# Side-chain swaps in a minibinder against a Dermacoccus XRE regulator

Our target is an XRE family transcriptional regulator from Dermacoccus: MTPIVDEPCAATAGYPQRMPRPSRPQPYALSADWPHAPSSDPAGEAARLLALNLAAAIRGRSARSVEAATGIDHTVIGKILNGKTWADLATITRLENAFDCDLWPTRSQRRNG

Our starting binder has 77 residues: GEGLSEDEIEDIIDELIFLLALESPEFKREAERRVKEAKSAREKLRILKEMFEEAPEEFKEEFGEFFEEYEELIEEQ

Predicted structure:
Amino acid sequence: MTPIVDEPCAATAGYPQRMPRPSRPQPYALSADWPHAPSSDPAGEAARLLALNLAAAIRGRSARSVEAATGIDHTVIGKILNGKTWADLATITRLENAFDCDLWPTRSQRRNG
Amino acid sequence: GEGLSEDEIEDIIDELIFLLALESPEFKREAERRVKEAKSAREKLRILKEMFEEAPEEFKEEFGEFFEEYEELIEEQ
């Protein structure tokens, strides 16, 4: 008598993803009050601090001068500020080089307390 | 090129609210409250400009060029 295993055959039959992967929330959604409230998600907190540091770096500049200095379209900069996109490493690096300052927070800066 | 899309204009409005939020969380909430009843992007811009003028002088010196530039872009539509 062969035991009956009621589990579907997992080897090949379940290979396709069976449920859609949830989309990653945008950074602003990980803060209760963007950009003021800290996020409990470490990546969300890093994005929030990046946005605040970027806002400080653009103080006293026009949108046109920021675009000229960075080579980055200001709509992309605006989305980073608003937490409506996840900045990639290349973008962060270009911004830091253009403004000659650190924008991405250190691990100790992300540990708020 | 073409002019700004409605989505692009709303993104600019959201950025102006973000700039006001840098003054304080209270400025953010007030900007959101005031623009809630606005029926057009031009009306939203007028409200946000009024709030900008209420901000401390240091804040206005730091972000005035952004506000002027975005106001001009939206008014050209």
């Amino acid at each position: 008598m062969t035991p009956i295993v009621d589990e579907p055959c997992a080897a090949t039959a379940g290979y396709p993803q069976r449920m859609p992967r949830p989309s990653r929330p945008q950074p602003y959604a990980l803060s209760a009050d963007w950009p003021h409230a800290p996020s409990s998600d470490p990546a969300g907190e890093a994005a929030r601090l990046l946005a605040l540091n970027l806002a400080a770096a653009i103080r006293g500049r026009s949108a046109r001068s920021v675009e000229a200095a960075t080579g980055i379209d200001h709509t992309v900069i605006g989305k980073i500020l608003n937490g409506k996109t996840w900045a990639d490493l290349a973008t962060i690096t270009r911004l830091e080089n253009a403004f000659d300052c650190d924008l991405w927070p250190t691990r100790s800066q992300r540990r708020n307390g | 090129g073409e002019g700004l899309s409605e989505d692009e204009i709303e993104d600019i409005i959201d950025e102006l609210i973000f700039l006001l939020a840098l003054e304080s969380p209270e400025f953010k909430r007030e900007a959101e409250r005031r623009v809630k009843e606005a029926k057009s992007a031009r009306e939203k811009l007028r409200i946000l400009k009024e709030m900008f003028e209420e901000a401390p002088e240091e804040f206005k010196e730091e972000f005035g060029e952004f506000f002027e530039e975005y106001e001009e872009l939206i008014e050209e539509q």

Binder helices 1 and 2 face the target's Asp33–His36 loop, with helix 1 also reaching Ala55 and Gly78–Lys84. Binder helix 4 lies along the target's Ile58–Val66 stretch and His74.

Everything we will see, structure and outcome alike, is computed rather than measured. Each candidate puts one or two swaps into the running best and is compared with it.

## Phe18His

The Phe18His variant is a drop, predicted to bind far worse. Phe18 nestles among the target's Trp34, Pro35, Ala55, Leu81 and Asn82, whereas histidine leaves the binder without a reliable placement. This largely hydrophobic patch probably needs a nonpolar ring.

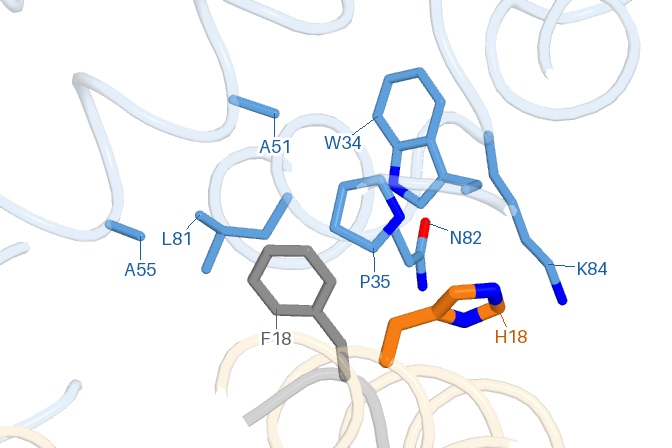
Phe18His near the target's Trp34, Pro35 and Leu81, with the old side chain gray, the new one orange and target residues blue. Throughout, dashed lines are the polar contacts of just the one model drawn; the text counts only contacts that most of the models share.

## Phe63Tyr

Under Phe63Tyr, predicted affinity goes up, and we keep the swap. Phenylalanine only rests against the target's Arg59. Tyrosine retains that contact, reaches Ile58, and hydrogen-bonds to Arg59 and the Ala55 backbone, so its hydroxyl seems to find ready partners. The binder's Glu69 also gains a salt bridge to the target's Arg64.

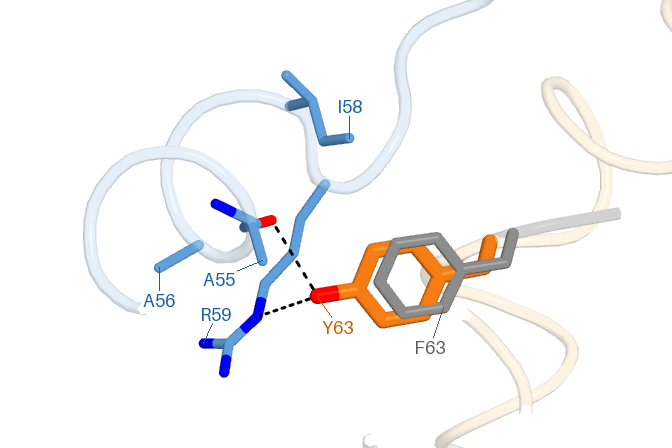
Phe63Tyr beside the target's Ala55, Ile58 and Arg59.

## Glu69Lys

The modelled affinity of the Glu69Lys variant comes out about even, so the running best stands. Glutamate has that salt bridge and hydrogen bonds to the target's Ala63 and Arg64 backbone, while lysine merely touches Ala63. Those polar contacts are apparently dispensable, perhaps because water competes for them.

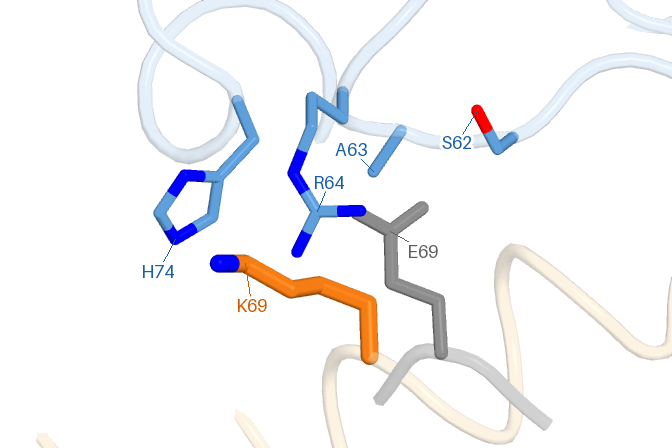
Glu69Lys near the target's Ser62, Ala63 and Arg64.

## Ala21Gln and Tyr70Ile

Once Ala21Gln and Tyr70Ile are in the sequence, expected affinity is far lower, and we discard both. Beforehand, Ala21 hydrogen-bonds through its backbone to the target's His36, and Tyr70 leans on Ala63 and His74. Afterwards, no trustworthy arrangement emerges, and either swap could be responsible.

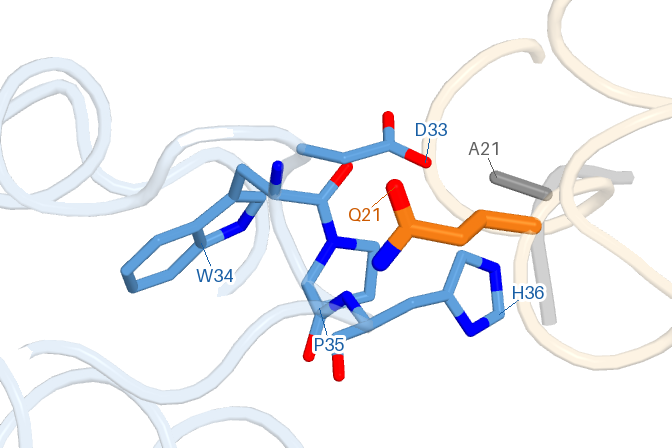
Ala21Gln, overlaid on the earlier design's pose, near the target's Asp33–His36 loop.

## Leu19Ser and Glu65Gln

With Leu19Ser and Glu65Gln, the binder is predicted to bind much less strongly, so neither stays. Leu19 has no consistent target contact, Glu65 touches the target's Ser62, and the variant cannot be docked with confidence. Serine might weaken the binder's own core, or the lost charge might matter.

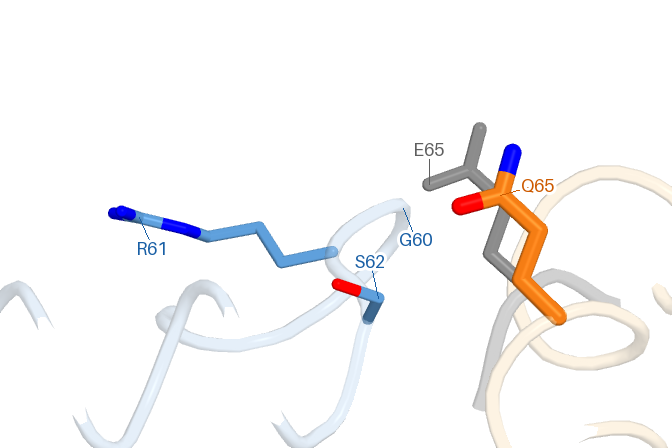
Glu65Gln beside the target's Gly60, Arg61 and Ser62.

## Leu22Ile and Arg29Tyr

The Leu22Ile, Arg29Tyr variant may well bind far less tightly, by prediction, and we set it aside. Isoleucine meets the target's Ala55 as leucine does, but tyrosine trades Arg29's salt bridge to the target's Asp33 for a hydrogen bond. The binder's Phe18 also loses the target's Trp34. We cannot apportion the cost between the swaps.

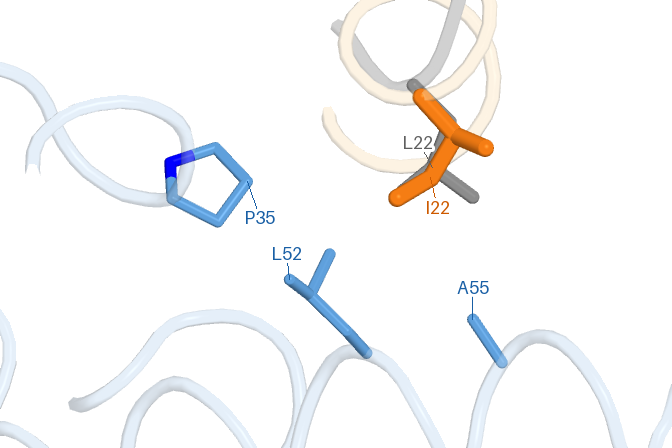
Leu22Ile near the target's Pro35, Leu52 and Ala55.

## Glu65Arg and Glu69Lys

The Glu65Arg, Glu69Lys variant is a drop, computed to bind far worse. The glutamates lie along the target's Ser62–Arg64, and without them the binder's position becomes uncertain. Since Glu69Lys alone changes little, suspicion falls on Arg65 or the combination. Two positive charges plausibly suit this arginine-rich stretch poorly.

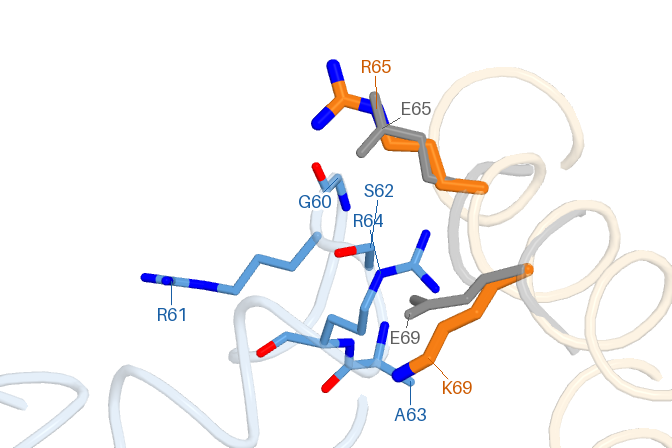
Glu65Arg and Glu69Lys, overlaid on the earlier design's pose, along the target's Gly60–Arg64.

## Glu62Asp and Phe66Met

Under Glu62Asp and Phe66Met, predicted affinity rises, and both go forward. Aspartate preserves the salt bridge to the target's Arg59 and the backbone hydrogen bond with Gly60. Methionine keeps the target's Ile58 and Ala63 but gives up Ser62 and Val66. A flexible chain may let helix 4 sit better, as the binder's Tyr63 now packs against the target's Ala55, but the credit belongs to the pair.

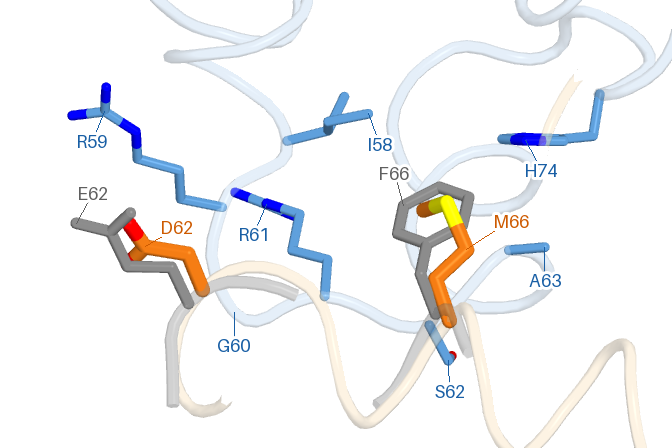
Glu62Asp and Phe66Met near the target's Ile58, Arg59, Gly60 and Ala63.

## Ala31Val and Tyr70Leu

The computed affinity of the Ala31Val, Tyr70Leu variant comes out ahead, making it the running best. Position 31 has no lasting target contact either way, and leucine only grazes the target's Ala63 and His74, where tyrosine packs. The binder's Met66 picks up the target's Ser62, but these contacts hardly explain the gain.

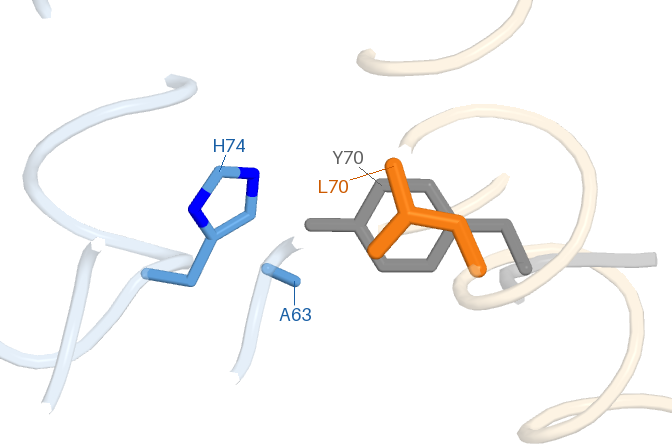
Tyr70Leu beside the target's Ala63 and His74.

## Glu15Asp and Leu22Ile

Once Glu15Asp and Leu22Ile are in, predicted affinity is much lower, and we leave them behind. Glu15 rests on the target's Gly78, which the shorter aspartate only brushes. Position 22 makes glancing contacts before and after. Both candidates carrying Ile22 fare badly, perhaps because its branching near the backbone suits helices poorly, though neither isolates it.

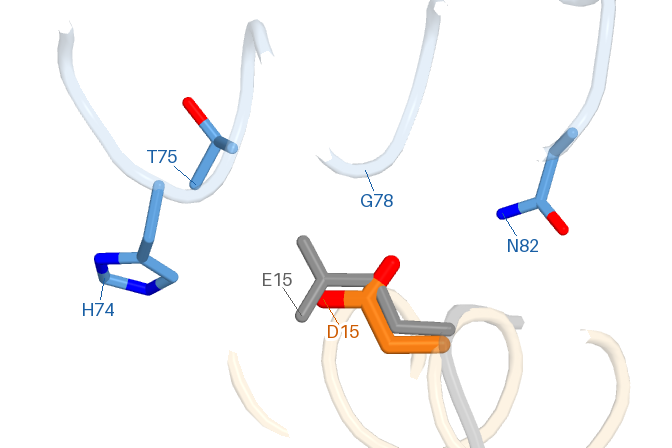
Glu15Asp near the target's His74, Gly78 and Asn82.

## Asp62His and Tyr63Thr

Given Asp62His and Tyr63Thr, the binder is expected to bind far less strongly, so we reject the pair. Both original residues hold the target's Arg59, and Tyr63 also hydrogen-bonds to the Ala55 backbone. The variant finds no convincing fit, plausibly because the acid and the long aromatic side chain vanish together.

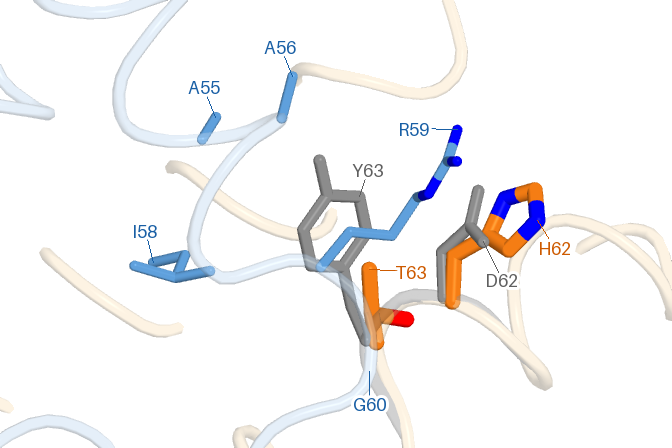
Asp62His and Tyr63Thr around the target's Ala55, Arg59 and Gly60.

## Leu70Ile

Taken alone, the Leu70Ile variant may well bind less tightly in the model, so leucine stays. Leucine skims the target's Ala63 and His74, isoleucine only Ala63, and the binder's Met66 loses the target's Ser62 and His74. These side chains are isomers, so shape is the likely cause.

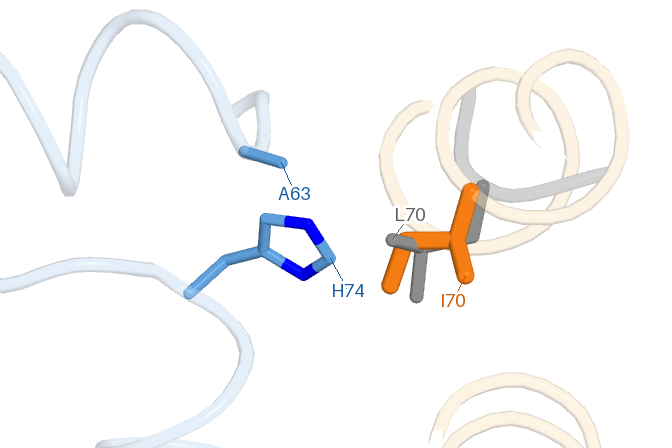
Leu70Ile beside the target's Ala63 and His74.

## Asp11Glu

The Asp11Glu variant is a drop, predicted to bind far worse. In the running best, Asp11 forms a salt bridge with the target's Lys79. Glutamate loses it and just grazes Thr75, while the binder shifts and its Phe18 leaves the target's Trp34. The charge is unchanged, so length seems decisive.

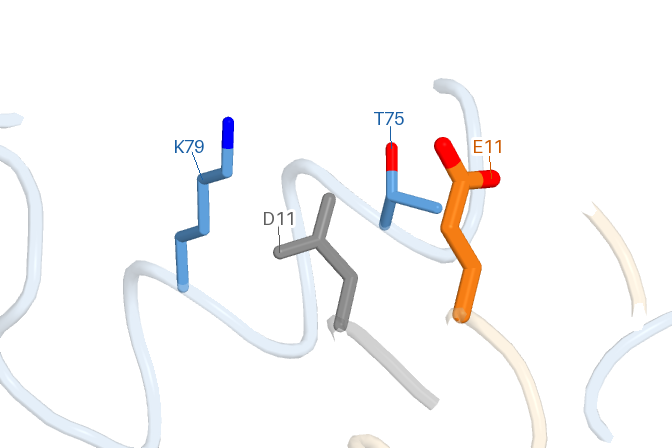
Asp11Glu near the target's Thr75 and Lys79.

## Glu15Met and Glu69Trp

Under Glu15Met and Glu69Trp, modelled affinity holds roughly steady, and we carry neither forward. Methionine covers the target's Gly78 as glutamate does. Tryptophan gives up Glu69's hydrogen bonds and salt bridge but spreads over the target's Ser62–Arg64 and His74. Both swaps may be neutral, or they may cancel.

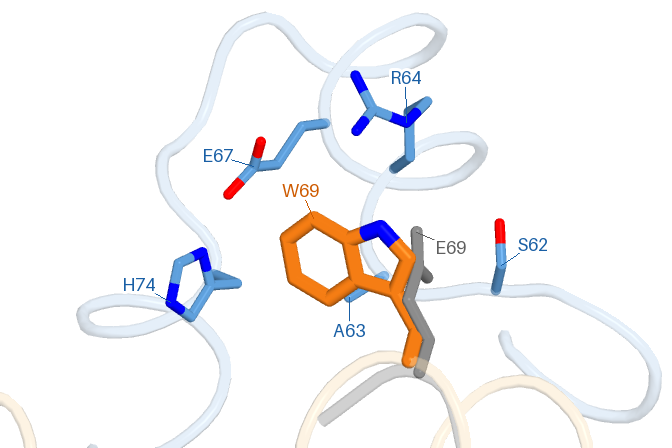
Glu69Trp near the target's Ser62, Ala63, Arg64 and His74.

## Glu15Leu

The predicted affinity of the Glu15Leu variant comes out ahead, and we adopt it. Leucine also sits on the target's Gly78, while the binder's Asp11 and Leu70 gain packing against the target's Thr75 and Ala63, respectively. Glycine offers no side chain to pair with a charge, so a nonpolar cover probably suits it better.

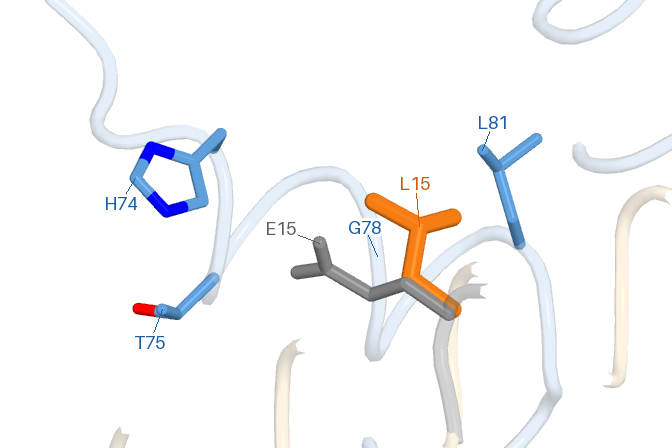
Glu15Leu near the target's His74, Gly78 and Leu81.

## Ala21Leu

Once Ala21Leu is in, expected affinity is far lower, so alanine stays. The backbone hydrogen bond to the target's His36 survives, but the binder's Phe18 loses the target's Trp34, and its Tyr63 loses Ala55. Extra bulk may disturb the binder's seating indirectly, which would also fit the result with Ala21Gln.

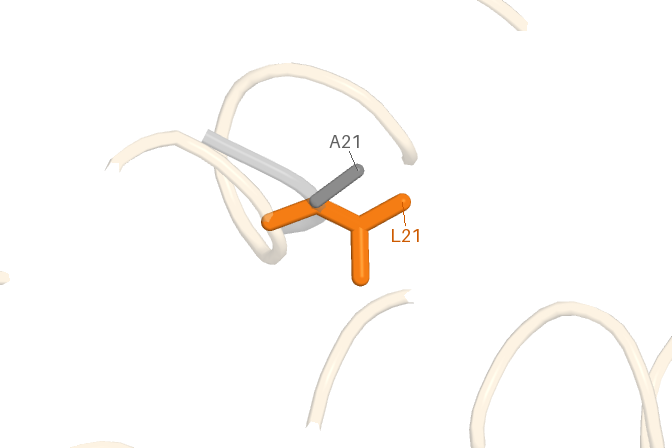
Ala21Leu, with no target residue close enough to be drawn.

## What this target wants

The overall best carries Glu15Leu, Ala31Val, Glu62Asp, Phe63Tyr, Phe66Met and Tyr70Leu. It has a confidently modelled interface and is predicted to bind far better than the start.

Its sequence is: GEGLSEDEIEDIIDLLIFLLALESPEFKREVERRVKEAKSAREKLRILKEMFEEAPEEFKEDYGEMFEELEELIEEQ

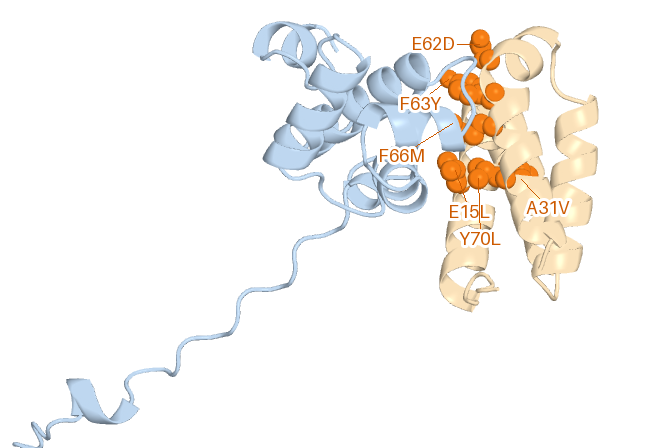
The final complex, with the target pale blue, the binder pale orange and side chains that differ from the start as orange spheres.

On binder helix 1, the predictions favor a short acid at 11 for the target's Lys79, leucine at 15 over Gly78, phenylalanine at 18 against Trp34, Pro35 and Leu81, and a small residue at 21. The binder's Pro25 and Lys28, both untested, contact the target's His36 and Asp33, respectively.

On helix 4, they favor an acid at 62 and tyrosine at 63 around the target's Arg59, with methionine at 66 and leucine at 70 near its Ala63. Only the tyrosine's gain is isolated. Position 69 appears tolerant.

The predictions argue against a longer acid at 11, a polar ring at 18, bulk at 21 and isoleucine at 70. On the weaker evidence of paired swaps, they also discourage isoleucine at 22 and losing the acid at 65.